# Fitting an antibody to a mixed surface on an Erwinia protein

A surface that mixes oily, polar and charged groups poses a difficult chemical problem. A binder must cover the nonpolar side chains while supplying partners for the polar groups that it shields from water. The DUF943 family protein of Erwinia tracheiphila presented such a site, with tryptophan and isoleucine on its strands, charged residues nearby and polar loops around them.

Target sequence, possibly a single domain: MRDQQVCVTTDILVNNFPYTDKGKIDWWLKNKDMFKEKYGIPKPDSDGSFTVNFWDFGDGYVETDGYDRLCFSDMKPPLNCINKNSLMFVKNGKNTGMSFWVDGGIYRVKENGKTVKSNYE

Starting antibody Fv, heavy and light variable domains: VH: EVQLVESGGGLVQPKGSLKLSCATSGFTFSNYTMHWVRQAPGKDLEWVARIRSKSKNYATYYAASVKDRITISRDDSQSMLYLEMNSLRSEDTAMYYCVRQDEITLLPLFDFWGQGTTLTVSS VL: EIQMTQTTSSLSASLGDRVTISCRASQDINGFLNWYQQQPDGAVKLLIYYAEDLHSGVPSRFSGSGSGTDYSLTITNLEQEDIATYFCQQASRYSSTFGGGTKLEIK

Folding the sequences together gives this model.
Amino acid sequence: MRDQQVCVTTDILVNNFPYTDKGKIDWWLKNKDMFKEKYGIPKPDSDGSFTVNFWDFGDGYVETDGYDRLCFSDMKPPLNCINKNSLMFVKNGKNTGMSFWVDGGIYRVKENGKTVKSNYE
Amino acid sequence: EVQLVESGGGLVQPKGSLKLSCATSGFTFSNYTMHWVRQAPGKDLEWVARIRSKSKNYATYYAASVKDRITISRDDSQSMLYLEMNSLRSEDTAMYYCVRQDEITLLPLFDFWGQGTTLTVSS
Amino acid sequence: EIQMTQTTSSLSASLGDRVTISCRASQDINGFLNWYQQQPDGAVKLLIYYAEDLHSGVPSRFSGSGSGTDYSLTITNLEQEDIATYFCQQASRYSSTFGGGTKLEIK
């Protein structure tokens, strides 16, 4: 089943997201101009920093479990939460630069433009 | 709310053994990598061991200073973390912290710490 | 292993002051540096992760900066509750190492 949703601010709920780390990163790079044009995402701070979170929508909205679910206060309870299944964070840090936080680790964009895996075992 | 409560510390003779426990609540324990971190009196914090979640086949890792003397283990059905220590030495005297690794950000950072339990190895 | 150095072991400051605590790594850690606060009673909590990102619930008067081998924690508008020891931690390797700590006292 395919369903893609854009959620409030920096949290984006998706279905049918690429499964591989490279696929996820390439997908963002291919679609980032569309997100900026249509949704104004990312929304940089004054120093240019931002974070965009991609969450798996999975089985849709669920009730809070009191523990580890992400809940949206602007939605009507009880079905206002998702399971926290992170697919990717796209981050631009003031001092840390651009990075992609995916299943296999954190990939950083170096000064030479290359994207390299930067955290280890 | 997330809670980590260590127990089982105390006074032990050199070459003795002790098993520390950490009771956890307020989160889905089986999804998290867990650690032990210790601090000897007046010394730096020292990472001791980790045990991965069920999905990572409970893989264990140890600091070189404690390898072969310490076993980290967990019981997901009771939400308990353990540290079994053998052949205790005076340098094992420390406050021992039960620590949760944040798995959501995919960064090995320690987002919740217990209050600690003190192990003293007598001279 | 990667050694973390906090050369200042203690600091005294007045309420409302701005202080900066430094941390140096023995090699490039690519921004994989976290900051922790340890209360006098021993309780520890995460403040900053990935050099500059605030953990949930941490006041904005805390900030982190740095890259490569040199990192800092800045606390502005010091409050009484900020009396604590502050530790840096490298997270570039899973066998993490910690700095020696900087004890902050309010005069």

Residues are numbered sequentially along each chain, rather than by an antibody convention. All structures and binding outcomes here came from computer prediction, not experiment. Each mutant was built on the current lead, initially the starting antibody.

## 1. Heavy Tyr32 and Leu107

The first mutant had lysine in place of heavy Tyr32 and tryptophan in place of heavy Leu107. The tyrosine, in CDR-H1, had hydrogen-bonded to target Asp68, while the leucine, in CDR-H3, had rested against target Trp101 and Ile106.

Judged against the current lead, the mutant's predicted hold was looser, and it was discarded. No reliable pose emerged. Tryptophan may have crowded the nonpolar patch, or lysine may have substituted poorly for tyrosine despite complementing the aspartate's charge.

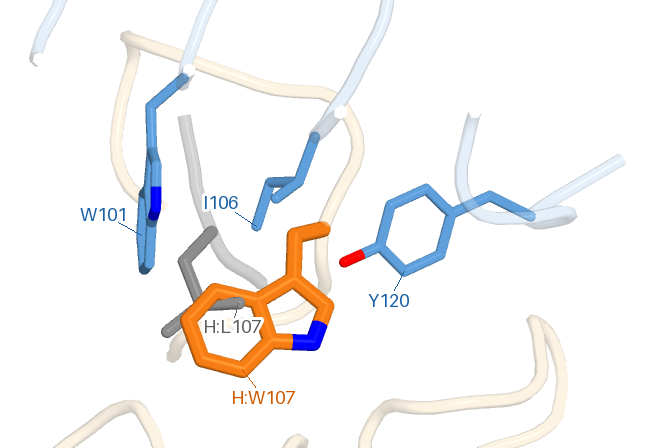
Tryptophan in place of heavy Leu107 near target Trp101, Ile106 and Tyr120, with the old side chain gray, the new one orange and target residues blue. Each close-up shows one of several predicted models, with close polar atoms joined by dashes; the description keeps to bonds found in a majority of the models.

## 2. Heavy Thr105 and light Tyr50

Leucine was put in place of both heavy Thr105 and light Tyr50. Each had touched target Trp101, and the tyrosine, in CDR-L2, had also contacted target Thr96 and hydrogen-bonded to Arg108.

The prediction placed this mutant far below the current lead, which was retained. Its position on the target was uncertain. Leucine offers neither a flat ring nor a hydroxyl, so losing the tyrosine was a plausible cause, although the heavy replacement could have contributed.

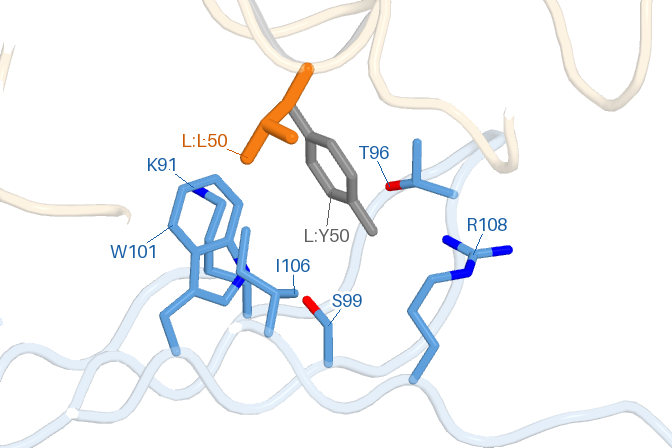
Leucine in place of light Tyr50, overlaid on the earlier pose, with target Thr96, Trp101, Ile106 and Arg108.

## 3. Heavy Leu107 and light Glu52

Here glycine stood in place of heavy Leu107, the neighbor of target Trp101 and Ile106, and isoleucine in place of light Glu52. The glutamate, in CDR-L2, had lain along target Gly93 to Asn95, hydrogen-bonding to the loop's backbone and to Asn95 itself.

The mutant was predicted to engage the target far less tightly than the current lead and was dropped. Its contacts could not be assigned with confidence. Glycine probably left nonpolar surface uncovered, and an isoleucine side chain cannot accept hydrogen bonds.

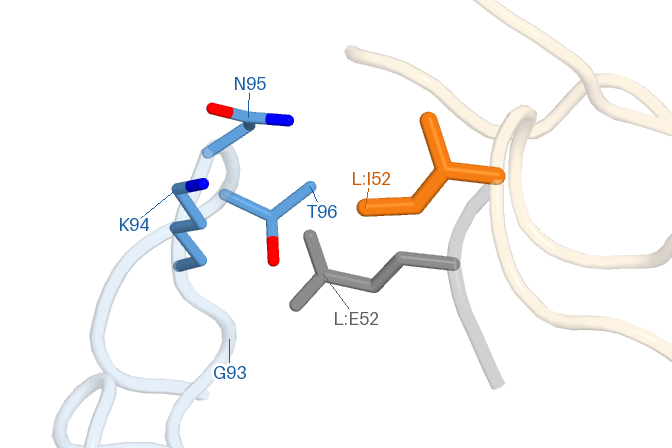
Isoleucine in place of light Glu52 beside target Gly93, Lys94, Asn95 and Thr96.

## 4. Light Phe32 and Glu52

This mutant carried glutamate in place of light Phe32 and aspartate in place of light Glu52, the partner of the target's Asn95 loop. The phenylalanine, in CDR-L1, had covered target Ile106, Arg108, Ser118 and Asn119.

The replacements greatly weakened predicted binding and were not kept. No dependable arrangement was found. A carboxylate against target Ile106 would be costly to strip of water, and aspartate, one carbon shorter than glutamate, may have fallen short of the loop.

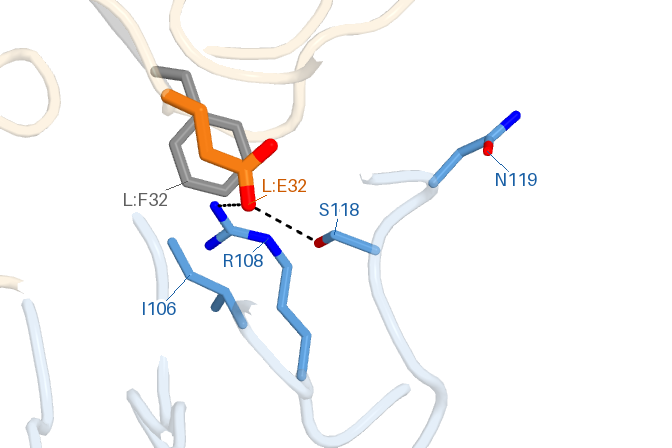
Glutamate in place of light Phe32 near target Ile106, Arg108, Ser118 and Asn119.

## 5. Light Glu52 and Ser92

Proline was introduced in place of light Glu52, and glutamine in place of light Ser92. Whereas the glutamate had bonded to the target's Asn95 loop, the serine, in CDR-L3, had only grazed target Asn119 and Tyr120.

The mutant's modelled hold was far looser than that of the current lead, which stood. The pose was again unresolved. Proline lacks a polar side chain and restricts the backbone. Every mutant lacking Glu52 had fared badly, suggesting a need for its reach and carboxylate, though each carried another replacement.

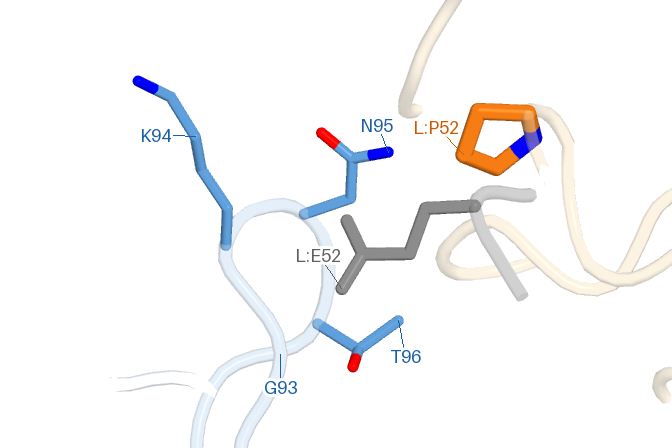
Proline in place of light Glu52 beside the target loop from Gly93 to Thr96.

## 6. Heavy Gly26 and light Phe32

The replacements were glutamate in place of heavy Gly26 and tryptophan in place of light Phe32. The glycine, in CDR-H1, had brushed target Tyr67, while the phenylalanine had sat against target Ile106 and its neighbors.

The computed result fell far below the current lead, and the mutant was set aside without a trustworthy pose. The larger ring may have exceeded the space beside Ile106, although an acid near target Asp68 might also have been unfavorable.

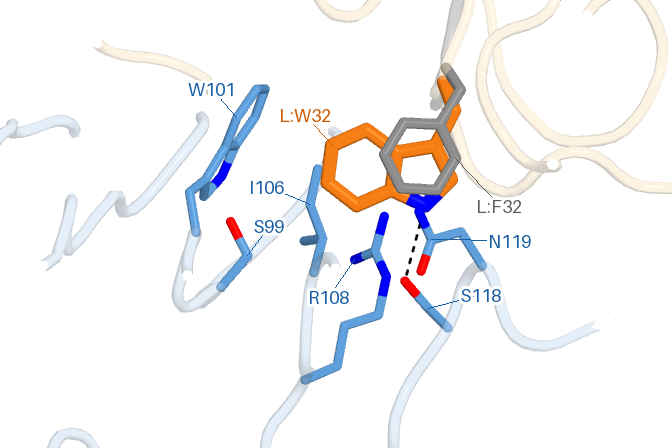
Tryptophan in place of light Phe32 among target Trp101, Ile106, Arg108, Ser118 and Asn119.

## 7. Heavy Gly26 and Leu106, light Tyr50

This mutant combined lysine in place of heavy Gly26, arginine in place of heavy Leu106 and tryptophan in place of light Tyr50. The glycine had skimmed target Tyr67, the leucine had touched Val102, and the tyrosine had met Thr96, Trp101 and Arg108.

It was predicted to engage the target about as tightly as the current lead, which remained. The lysine made little contact. The arginine formed a salt bridge with target Asp103 and a hydrogen bond to the Ser86 backbone. The tryptophan hydrogen-bonded to target Thr96 and lay against Trp101, Ile106 and Arg108, suggesting that another aromatic could serve where leucine apparently had not.

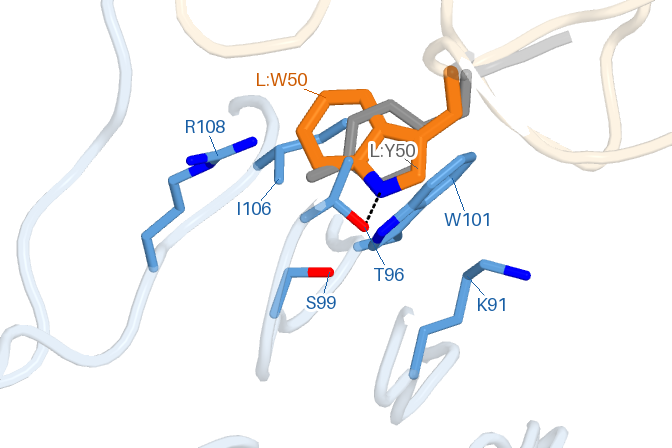
Tryptophan in place of light Tyr50 with target Thr96, Trp101, Ile106 and Arg108.

## 8. Heavy Gly26 and Thr105

Leucine stood in place of heavy Gly26, at the fringe near target Tyr67, and tryptophan in place of heavy Thr105, which had touched target Trp101.

The pair left predicted binding essentially unchanged and was not adopted. The leucine met Tyr67, and the tryptophan spread across target Ser86, Met88, Phe89, Trp101 and Val102. However, heavy Ile104 lost target Trp55 and Lys84, and heavy Leu106 lost Val102. The large ring seemed to have traded existing contacts for new ones.

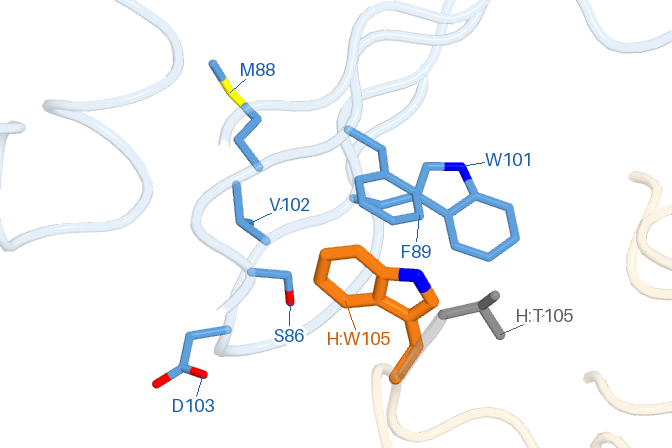
Tryptophan in place of heavy Thr105 near target Met88, Phe89, Trp101 and Val102, with the old binder overlaid on the new pose.

## 9. Heavy Leu106, light Tyr49 and Arg93

The mutant had proline in place of heavy Leu106, serine in place of light Tyr49 and asparagine in place of light Arg93. The leucine had contacted target Val102, the framework tyrosine had leaned on Trp101, and the arginine had scarcely reached Tyr120.

Its predicted hold was looser than the current lead's, so it went no further. No convincing pose was obtained. Removing an aromatic neighbor of target Trp101 was a reasonable suspect, but the effects could not be separated.

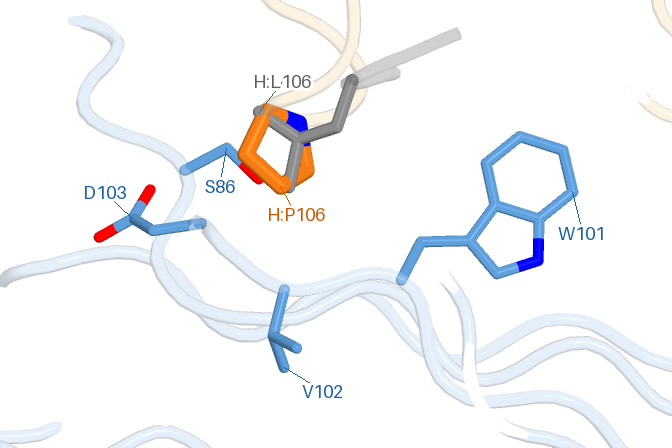
Proline in place of heavy Leu106 near target Ser86, Trp101, Val102 and Asp103.

## 10. Light Gly31 and Ala51

Histidine was put in place of light Gly31, in CDR-L1, and isoleucine in place of light Ala51, in CDR-L2. Both small residues had made only glancing contact with target Thr96.

The prediction placed this mutant above the current lead, and it became the new lead. Both side chains settled against Thr96, and the histidine also touched and hydrogen-bonded to target Arg108. Light Glu52 gained a bond to the Thr96 backbone, and light Gly66 a backbone bond to target Asn95. Filling the gap apparently outweighed the loss of hydrogen bonds from light Asn30 and Tyr50 to Arg108, and from heavy Tyr32 to target Asp68.

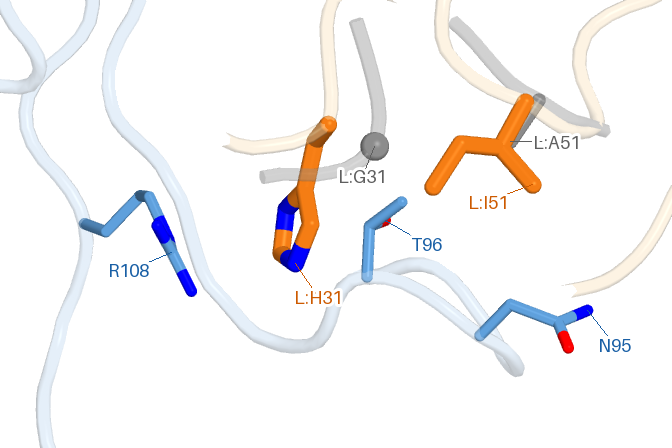
Histidine in place of light Gly31 and isoleucine in place of light Ala51, with target Asn95, Thr96 and Arg108.

## 11. Light His31 and Tyr94

Next came tyrosine in place of light His31, the partner of target Thr96 and Arg108, and leucine in place of light Tyr94, a CDR-L3 residue lying against target Glu121.

The mutant was expected to engage the target about as tightly as the current lead and was not carried forward. Both new side chains reproduced the old contacts, and light Tyr50 regained its bond to Arg108. Either polar ring seemed adequate at light position 31.

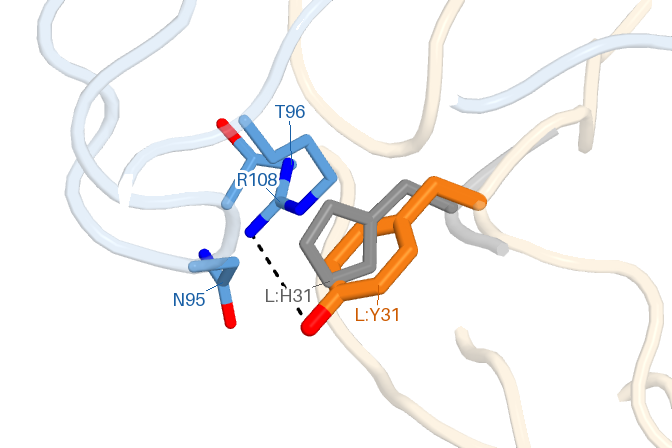
Tyrosine in place of light His31 beside target Asn95, Thr96 and Arg108.

## 12. Light Phe32 and Tyr94

Leucine stood in place of both light Phe32 and light Tyr94. In the current lead, the phenylalanine had touched target Ile106, Ser118 and Tyr120, and the tyrosine had touched Glu121.

The replacements strengthened predicted binding, and both were kept. Light Leu32 contacted only Ile106, while light Leu94 met Tyr120 as well as Glu121. Heavy Phe27 and Tyr32 closed on target Asp68, although light Glu52 lost some loop contacts. A compact nonpolar residue beside Ile106 may have let the antibody settle better, consistent with the poor results for glutamate and tryptophan there, but neither leucine was tested alone.

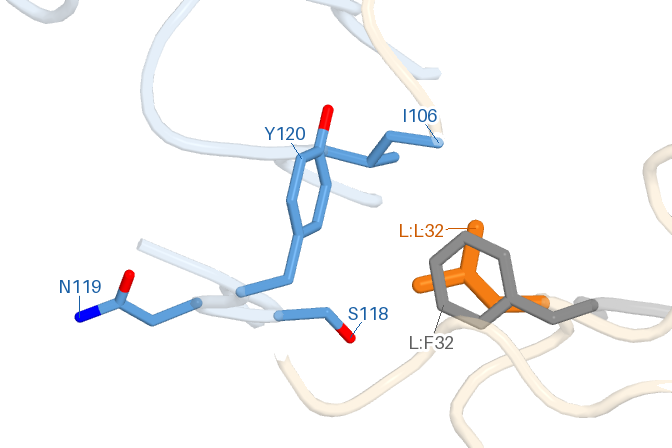
Leucine in place of light Phe32 near target Ile106, Ser118, Asn119 and Tyr120.

## 13. Heavy Arg52 and Glu103

This mutant carried alanine in place of heavy Arg52 and serine in place of heavy Glu103. The arginine, in CDR-H2, had formed salt bridges with target Asp103 and Glu121, and the glutamate, in CDR-H3, had rested on target Lys84.

Judged against the current lead, its computed hold was looser, and it was discarded. Neither short side chain kept a steady contact, and light Leu32 came away from target Ile106. Losing the positive charge that faced the target's acids probably contributed.

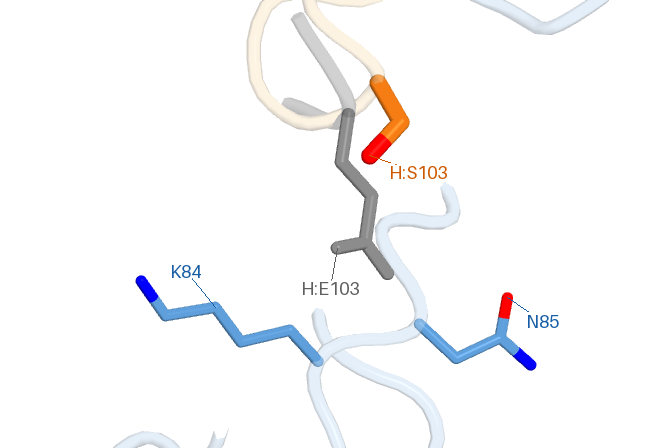
Serine in place of heavy Glu103 near target Lys84 and Asn85.

## 14. Heavy Glu103 and Leu106, light Asn30

The replacements were arginine in place of heavy Glu103, proline in place of heavy Leu106 and glutamate in place of light Asn30. The old glutamate had touched target Lys84. The leucine had contacted target Val102 and Asp103, its backbone bonding to Tyr120, and the asparagine had bonded to target Arg108 and touched Ser118.

The prediction placed the mutant above the current lead, and all three replacements were retained. The arginine hydrogen-bonded to the Lys84 backbone, the proline lay on target Trp101, Gly105 and Ile106, and the new glutamate bonded to Asn119 beside Arg108. Some heavy-chain contacts with target Asp68 were lost. Longer polar side chains and a stiffer CDR-H3 may have helped together. Proline's presence here also suggested that its companions had hurt mutant 9, although the background differed.

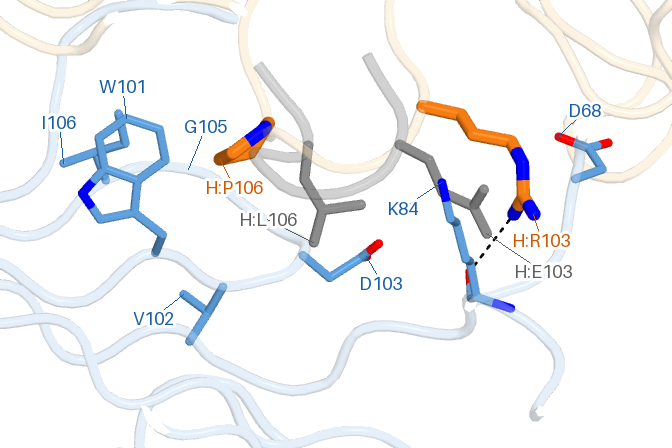
Proline in place of heavy Leu106 and arginine in place of heavy Glu103, with target Lys84, Trp101, Gly105 and Ile106.

## The resulting antibody and its site

Mutant 14 was the best design overall, carrying heavy Arg103 and Pro106 with light Glu30, His31, Leu32, Ile51 and Leu94. It was predicted to bind far better than the starting antibody, though its interface was modelled with only moderate confidence.

Final sequence: VH: EVQLVESGGGLVQPKGSLKLSCATSGFTFSNYTMHWVRQAPGKDLEWVARIRSKSKNYATYYAASVKDRITISRDDSQSMLYLEMNSLRSEDTAMYYCVRQDRITPLPLFDFWGQGTTLTVSS VL: EIQMTQTTSSLSASLGDRVTISCRASQDIEHLLNWYQQQPDGAVKLLIYYIEDLHSGVPSRFSGSGSGTDYSLTITNLEQEDIATYFCQQASRLSSTFGGGTKLEIK

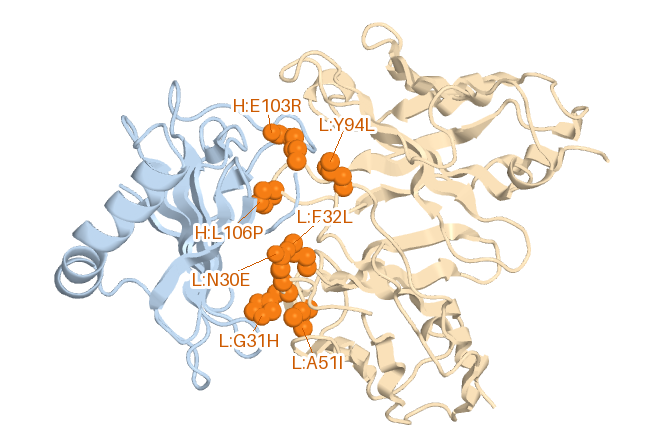
The final complex, with the target pale blue, the binder pale orange and side chains that differ from the start as orange spheres.

The predictions favored close nonpolar cover for target Trp101 and Ile106: aromatics at light 49 and 50, and moderately sized residues at heavy 105 to 107 and light 32. Heavy Ile104 extended that cover to target Trp55 and Phe89. The target loop from Gly93 to Thr96 was best served by glutamate at light 52, with a polar ring at light 31 and isoleucine at light 51 filling the space by Thr96.

Around this center, the favored design paired heavy Arg50 and Arg52 with target Glu121, light Asp53 with target Lys91, and heavy Thr28 and Tyr32 with target Asp68. Long polar side chains at heavy 103 and light 30 reached target Lys84 and Asn119, and light Leu94 lay against target Tyr120.

Since replacements were always tested in combination, the warnings remain inferences. The predictions argued against replacing light Glu52, removing the rings at light 49 and 50, placing an acid or tryptophan at light 32, greatly enlarging or shrinking heavy Leu107, and stripping the charge from heavy Arg52.